Biochemist: The target is protein FAM136A from Xenopus laevis: MAEEHQNRLQNAVDSMVKSLERDNIRKMQGKMFRCSAQCCEDNGASMQQVHHCIERCHTPLAQAQSLVTTELERFQNRLSRCTMNCSDQAKDAFDSGSKEAQVKAQLEGCVIKCAEEHMNLIPSMTKKLKDALAQADK

The starting binder is a nanobody, numbered sequentially rather than by an antibody scheme: QVQLVESGGGLVQPGGSLRLSCAASGFSLIFYRMTWVRQAPGKGPEWIAVILGNGITYRTDSTKGRFTISRDNAKNTLYLQMTSLKPEDTALYYCAKLKLLGDEIDYRGPGTQVTVSS

Here is the predicted structure of the unmutated complex.
Amino acid sequence: MAEEHQNRLQNAVDSMVKSLERDNIRKMQGKMFRCSAQCCEDNGASMQQVHHCIERCHTPLAQAQSLVTTELERFQNRLSRCTMNCSDQAKDAFDSGSKEAQVKAQLEGCVIKCAEEHMNLIPSMTKKLKDALAQADK
Amino acid sequence: QVQLVESGGGLVQPGGSLRLSCAASGFSLIFYRMTWVRQAPGKGPEWIAVILGNGITYRTDSTKGRFTISRDNAKNTLYLQMTSLKPEDTALYYCAKLKLLGDEIDYRGPGTQVTVSS
């Protein structure tokens, strides 16, 4: 039960990441390569000037990658705190004399709820990331 | 299709250095936590180092700072720079992609053998 919900959540986040790469990051990577190639066309530039030019071309893509990975880490940390709270509640129930079968069912239900709540966040997280990537691509 | 292929292992003398590579295909490694694990004969797997999607790295204390994980995002390749190698570092070294959620390994490579011997 809980395992199925966690796998569905994992698959949904994977699908979001693939969509962000295909629709946003890949375009920015293409721009970065074209920008870098233009840096190499100035026959009068020093080697240091060409390297600095190329470094500037990479900045928008690097910022975009950081935005996505930072948000994914925040999502992971939020989910981890949710499931840790489930474990704490189960321990409290066990220490208070609840039967092991009841404690186990409570823990499983709580973890399923964490997965479902986080599944519901994916549409707004996707929109937030796409908007931020569009802004970074300006 | 996800694939991880390690290379760069071999026979090396104590005190030597090696750089292991892990070529990734089928996914962009910048979004995933990537790790190196080693397994010596007759022992269980030992975690060596992890690099997070944001580039932050962590490593085991047992190698005492001799091993450094890094990546090249443009080549979609993970690295392990090993220095001051000791006979106890002899093991099969493999890279692994972790699931986005939790610390579980999603895919691993077949590994590359490192043998440290005089």
């Amino acid at each position: 039960m809980a395992e199925e919900h966690q796998n569905r959540l994992q698959n949904a986040v994977d699908s979001m990441v693939k969509s962000l790469e295909r629709d946003n990051i890949r375009k920015m990577q293409g721009k970065m390569f074209r920008c870098s190639a233009q840096c190499c066309e100035d026959n009068g530039a020093s080697m240091q000037q060409v390297h600095h030019c190329i470094e500037r071309c990479h900045t928008p893509l690097a910022q975009a990658q950081s935005l996505v990975t930072t948000e994914l880490e925040r999502f992971q940390n939020r989910l981890s705190r949710c499931t840790m709270n489930c474990s704490d509640q189960a321990k409290d129930a066990f220490d208070s004399g609840s039967k092991e079968a009841q404690v186990k069912a409570q823990l499983e239900g709580c973890v399923i709820k964490c997965a479902e709540e986080h599944m519901n966040l994916i549409p707004s997280m996707t929109k937030k990331l796409k908007d931020a990537l569009a802004q970074a691509d300006k | 299709q996800v694939q991880l292929v390690e290379s760069g292992g071999g026979l090396v003398q104590p005190g030597g250095s090696l750089r292991l590579s892990c070529a990734a295909s089928g996914f962009s490694l910048i979004f995933y936590r990537m790790t190196w694990v080693r397994q010596a004969p007759g022992k269980g797997p030992e975690w060596i180092a992890v690099i997070l999607g944001n580039g932050i790295t962590y490593r085991t204390d047992s190698t005492k700072g001799r091993f450094t994980i890094s990546r090249d995002n443009a080549k979609n390749t993970l690295y392990l720079q090993m220095t001051s190698l000791k006979p106890e570092d002899t093991a099969l070294y493999y890279c692994a992609k972790l699931k986005l959620l939790g610390d579980e390994i999603d895919y691993r490579g077949p590994g590359t053998q490192v043998t440290v011997s005089s």

Structural biologist: Every structure and binding effect we discuss is computed, and none is measured.

Biochemist: What happens with Lys99Ser and Leu100His together, in the binder's CDR3?

Structural biologist: Lys99 starts against the target's Gln10, and Leu100 against Val13, Asp14 and Val17. The variant scores about level with the starting design, which remains our template. Both new residues hydrogen-bond to target Gln76, but binder Leu101 and Gly102 lose backbone hydrogen bonds, so gains and losses may cancel.

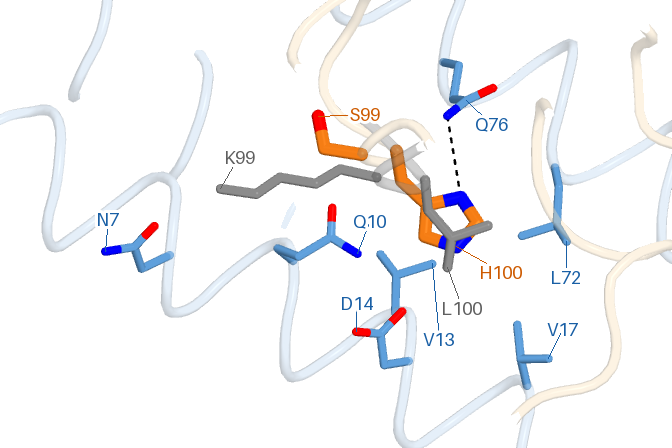
Lys99Ser and Leu100His, with old side chains gray, new ones orange, and target residues including Gln10, Val13 and Gln76 blue. Dashes in these pictures mark polar contacts in a single prediction; the discussion ignores those that don't recur across predictions.

Biochemist: And Asn54Arg in CDR2, paired with Leu100Ile?

Structural biologist: Asn54 only grazes target Thr69, while Leu100 lies on the patch around Val13. This pair is predicted to strengthen binding greatly and becomes the template. Arg54 forms a salt bridge with target Glu73, and Ile100 settles against Gln10, Phe75 and Gln76, with a backbone hydrogen bond to Gln10. Either mutation, or both, could account for the gain.

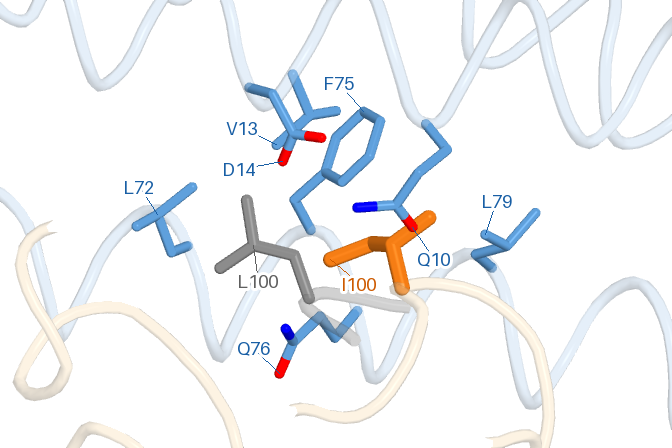
Leu100Ile, with target residues including Gln10, Val13, Phe75 and Gln76.

Biochemist: What about Lys99His?

Structural biologist: In this template, Lys99 just brushes the target's Asn7 and Gln10. The mutation is expected to hurt, so lysine stays. Histidine hydrogen-bonds to Gln10, but neighboring Ile100 loses its backbone bond to that same target residue, possibly a poor exchange.

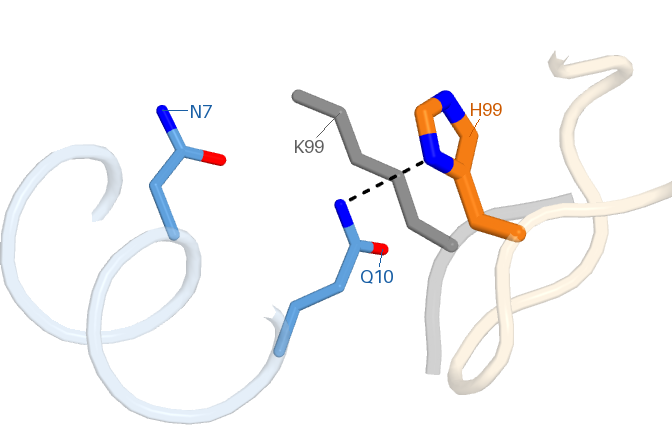
Lys99His beside target Asn7 and Gln10.

Biochemist: How does Asp106Val fare, further along CDR3?

Structural biologist: Asp106 sits near another negative charge, the target's Asp14. Predicted binding is essentially unchanged, and the template keeps aspartate. Valine removes the like-charge pairing but finds no lasting contact, which suggests the repulsion costs little.

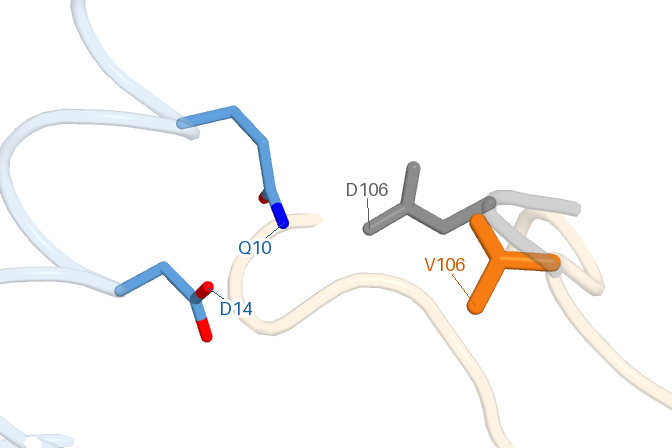
Asp106Val with target Gln10 and Asp14.

Biochemist: Suppose we combine Arg33Leu in CDR1 with Arg54Leu.

Structural biologist: Arg33 hardly reaches target Gln76, whereas Arg54 rests on Thr69 and pairs with Glu73. The variant scores below the template and is set aside. Leu33 lies against Gln76, but Leu54 has no stable partner. Losing the salt bridge is a likely cause, though the two mutations aren't separated here.

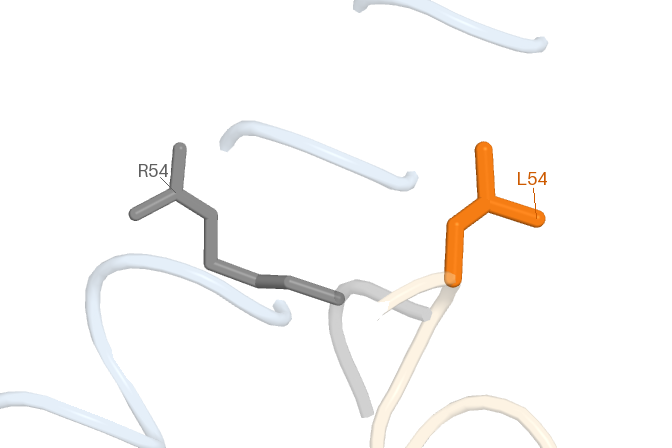
Arg54Leu, with the old binder overlaid on the new pose and no target residue near enough to draw.

Biochemist: What does Phe31Ile do in CDR1?

Structural biologist: Phe31 nestles among Val17, Val68, Thr69 and Leu72, a largely nonpolar surface on the target's helices. The variant is expected to be a much weaker binder, so phenylalanine stays. Isoleucine touches target Val13, Val17 and Leu72, its backbone bonds to Gln76, and the nanobody shifts position. A shorter, branched side chain probably cannot fill the ring's space.

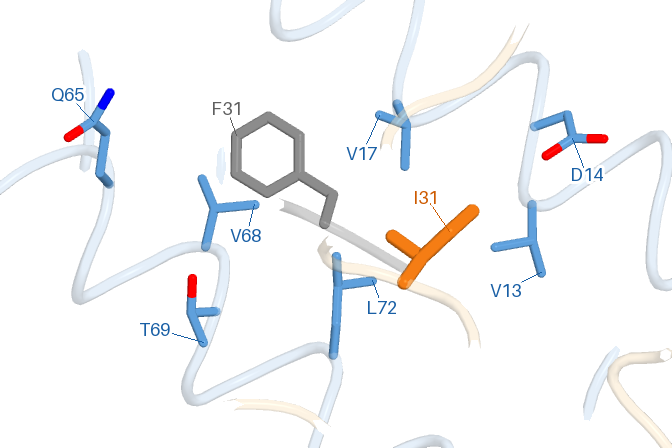
Phe31Ile among target residues including Val13, Val17, Val68 and Leu72.

Biochemist: And Phe31Met?

Structural biologist: That puts a flexible chain where the ring meets the same patch. It is computed to be unfavorable and isn't kept. Methionine holds on to target Val17 and Val68 but not Thr69 or Leu72, and the pose moves again. Hydrophobicity alone seems insufficient here.

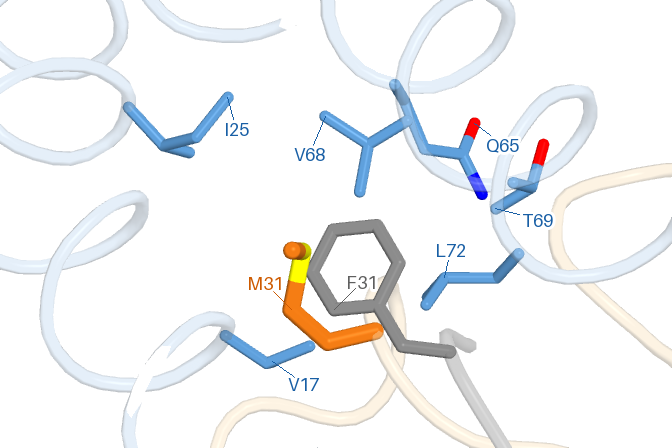
Phe31Met with target residues including Val17, Val68, Thr69 and Leu72.

Biochemist: What about Lys97Leu, at the start of CDR3?

Structural biologist: Lys97 makes a salt bridge with target Asp14. The mutation is expected neither to help nor to hurt, leaving the template as it is. Leucine has no consistent contact, while binder Arg54 gains a hydrogen bond to target Ser66. The bridge may be worth little, or changes elsewhere may compensate.

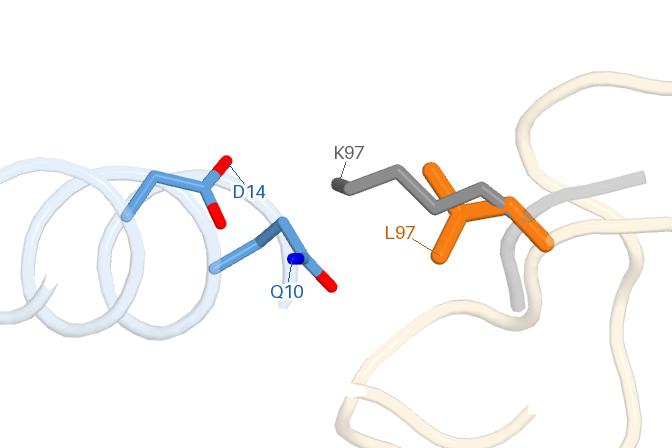
Lys97Leu with target Gln10 and Asp14.

Biochemist: How does the charge reversal Arg33Asp come out?

Structural biologist: Arg33 has only a glancing contact with target Gln76. Aspartate is predicted to weaken binding, so arginine remains. Asp33 doesn't engage the target, and the contacts don't explain the drop. One possibility is that negative charge is unwelcome on a face approaching target Glu73.

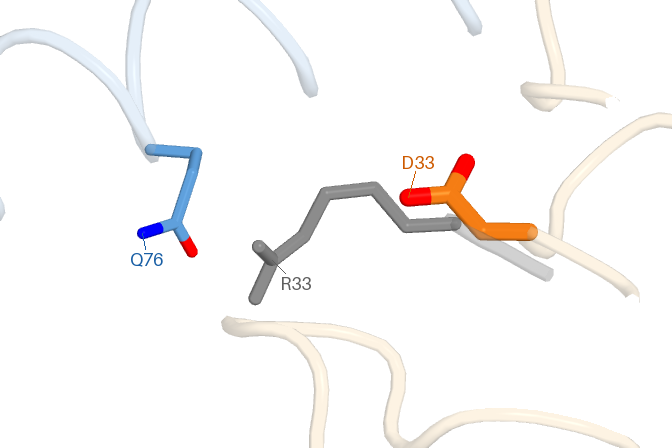
Arg33Asp with target Gln76.

Biochemist: And Ile100Val?

Structural biologist: Ile100 lies against the target's Gln10, Phe75 and Gln76, with its backbone bonded to Gln10. Valine probably scores below the template, though that is uncertain, and it isn't adopted. The pose shifts, and valine meets target Val13, Asp14 and Leu72 instead. Isoleucine's extra carbon may help seat the loop.

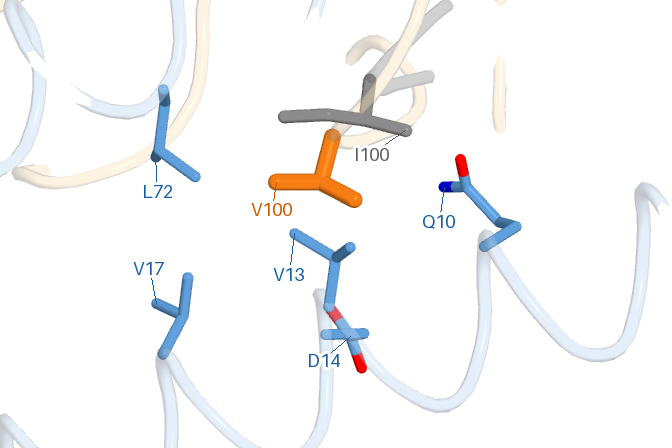
Ile100Val, with the old binder overlaid on the new pose, near target residues including Val13, Asp14 and Leu72.

Biochemist: What happens with Leu52Lys plus Arg54Asn in CDR2?

Structural biologist: Leu52 skims target Glu73, the salt-bridge partner of Arg54. The variant scores about the same as the template, which stands. Lys52 now makes the bridge, and Asn54 rests against that glutamate. This suggests the positive charge can come from more than one position.

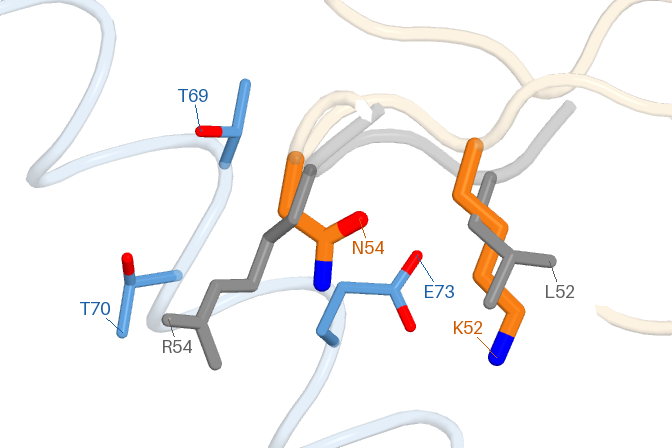
Leu52Lys and Arg54Asn with target Thr69, Thr70 and Glu73.

Biochemist: What about Gly55Arg in the same loop?

Structural biologist: Gly55 has no regular contact with the target. Arginine is computed to be favorable, and this variant becomes the template. Arg55 forms a salt bridge with target Glu73, while binder Phe31 and Arg33 gain contacts with Gln65 and Gln76, respectively. The benefit plausibly comes from adding a charge pair without giving up another side chain.

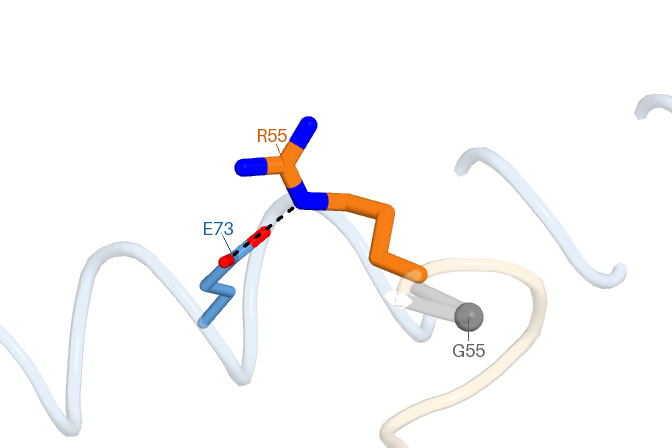
Gly55Arg with target Glu73.

Biochemist: How does Phe31Thr fare?

Structural biologist: The ring now spans the target's Val17, Ile25, Gln65, Val68 and Thr69. Threonine is predicted to weaken binding sharply and is dropped. It makes only a backbone hydrogen bond to target Gln76, the pose changes, and binder Tyr32 no longer rests on Asp14 and Val17. A small polar residue apparently cannot anchor CDR1 there.

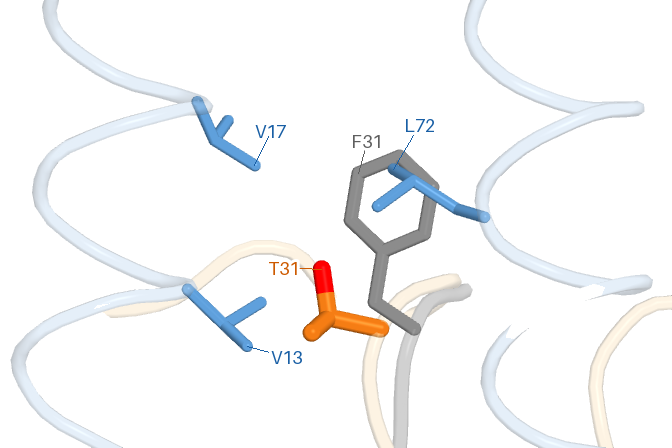
Phe31Thr, with the old binder overlaid on the new pose, near target Val13, Val17 and Leu72.

Biochemist: And Leu101Thr, in CDR3?

Structural biologist: Leu101 touches the target's Gln6, Leu79 and Thr83. The mutation is expected to help slightly and joins the template. Threonine fits against target Gln6, Leu9, Gln10 and Leu79, its backbone bonds to Gln10, and binder Ile100 gains a backbone bond to Gln76. The smaller side chain may let the loop sit closer.

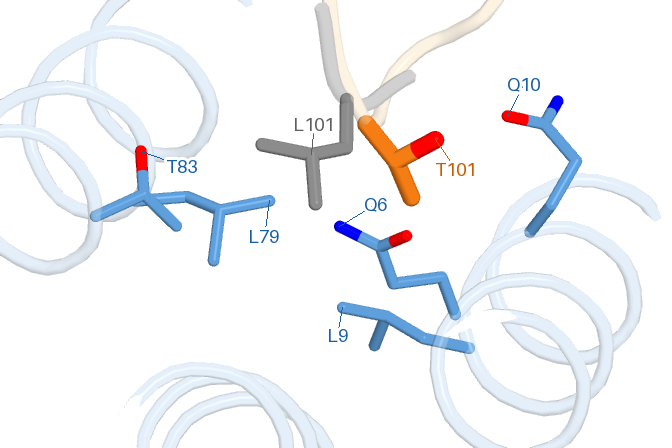
Leu101Thr among target Gln6, Leu9, Gln10, Leu79 and Thr83.

Biochemist: What does Lys99Asn do?

Structural biologist: Lys99 lightly touches the target's Asn7, Gln10 and Gln76. The variant is expected to be a weaker binder, so lysine is retained. Asparagine scarcely reaches Gln10, and binder Ile100 loses its packing against Gln10 and its backbone bond to Gln76. As with histidine, the cost may come through disturbing that neighbor.

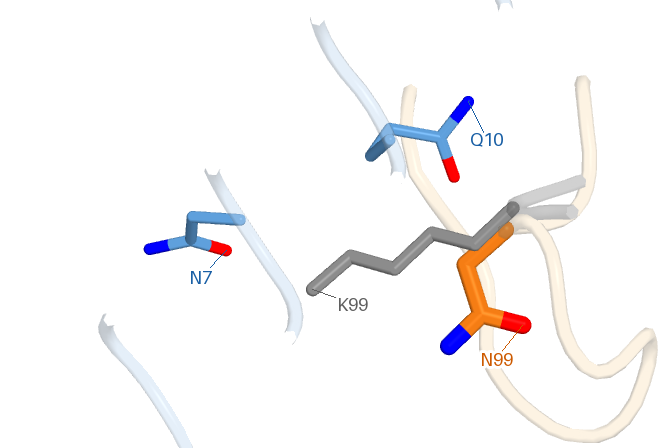
Lys99Asn beside target Asn7 and Gln10.

Biochemist: What about Ser28Lys in CDR1?

Structural biologist: Ser28 makes marginal contact with target Glu21. Computed binding hardly changes, so the template keeps serine. Lysine lies against Glu21 without forming a salt bridge, which may be why the opposite charges bring no clear gain.

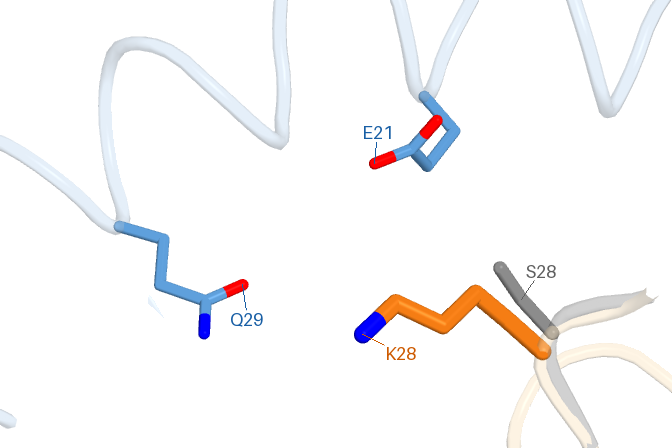
Ser28Lys with target Glu21 and Gln29.

Biochemist: And Phe31Tyr?

Structural biologist: Phe31 still covers the target's Val17, Ile25, Gln65, Val68 and Thr69. Tyrosine scores slightly below it and isn't taken up. The ring keeps all those contacts except Ile25, so the added hydroxyl may fit less comfortably in this nonpolar spot.

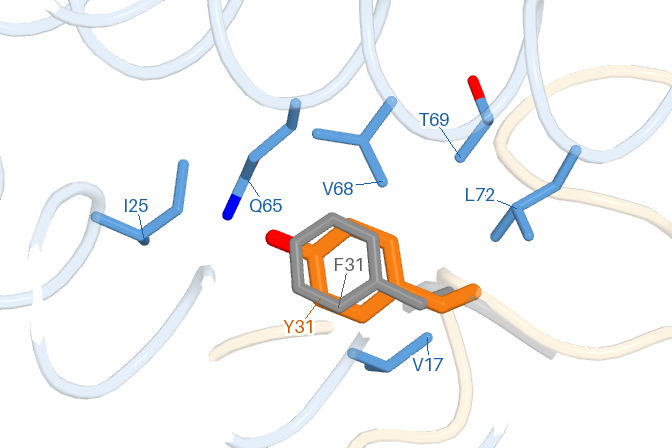
Phe31Tyr among target residues including Val17, Ile25, Val68 and Thr69.

Biochemist: Which design comes out best overall?

Structural biologist: The one carrying Asn54Arg, Gly55Arg, Leu100Ile and Leu101Thr, which is expected to be a much stronger binder than the start and has a confidently predicted interface: QVQLVESGGGLVQPGGSLRLSCAASGFSLIFYRMTWVRQAPGKGPEWIAVILGRRITYRTDSTKGRFTISRDNAKNTLYLQMTSLKPEDTALYYCAKLKITGDEIDYRGPGTQVTVSS

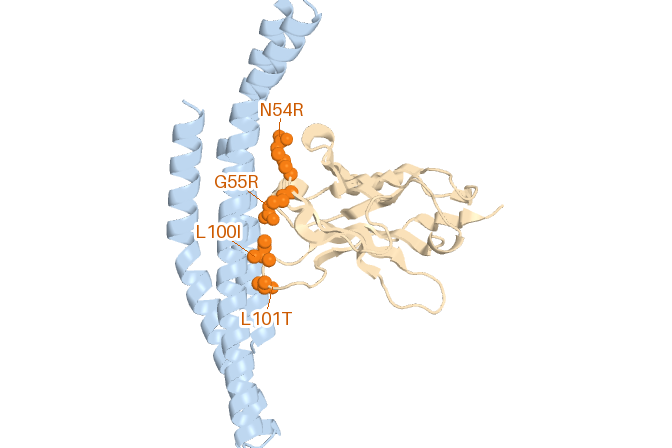
The whole final complex, with the target pale blue, the binder pale orange, and side chains that differ from the start as orange spheres.

Biochemist: So what does this target want from a binder?

Structural biologist: The predictions favor an aromatic ring at binder position 31, preferably phenylalanine, on the patch around target Val17 and Val68. Beside it, binder Ile30 meets Gln65 and Tyr32 hydrogen-bonds to Asp14. They also favor a positive CDR2 side chain reaching target Glu73, a role Arg55 fills in the best design. In CDR3, they lean toward Ile100 and, slightly, Thr101, which combine close packing with backbone hydrogen bonds to the target's Gln10 and Gln76.

They disfavor nonaromatic replacements for binder Phe31, aspartate at 33, leucines at both 33 and 54, and histidine or asparagine at 99, even though Arg33 and Lys99 make little contact. Changing the binder's charges near target Asp14 or Glu21 brings no predicted gain.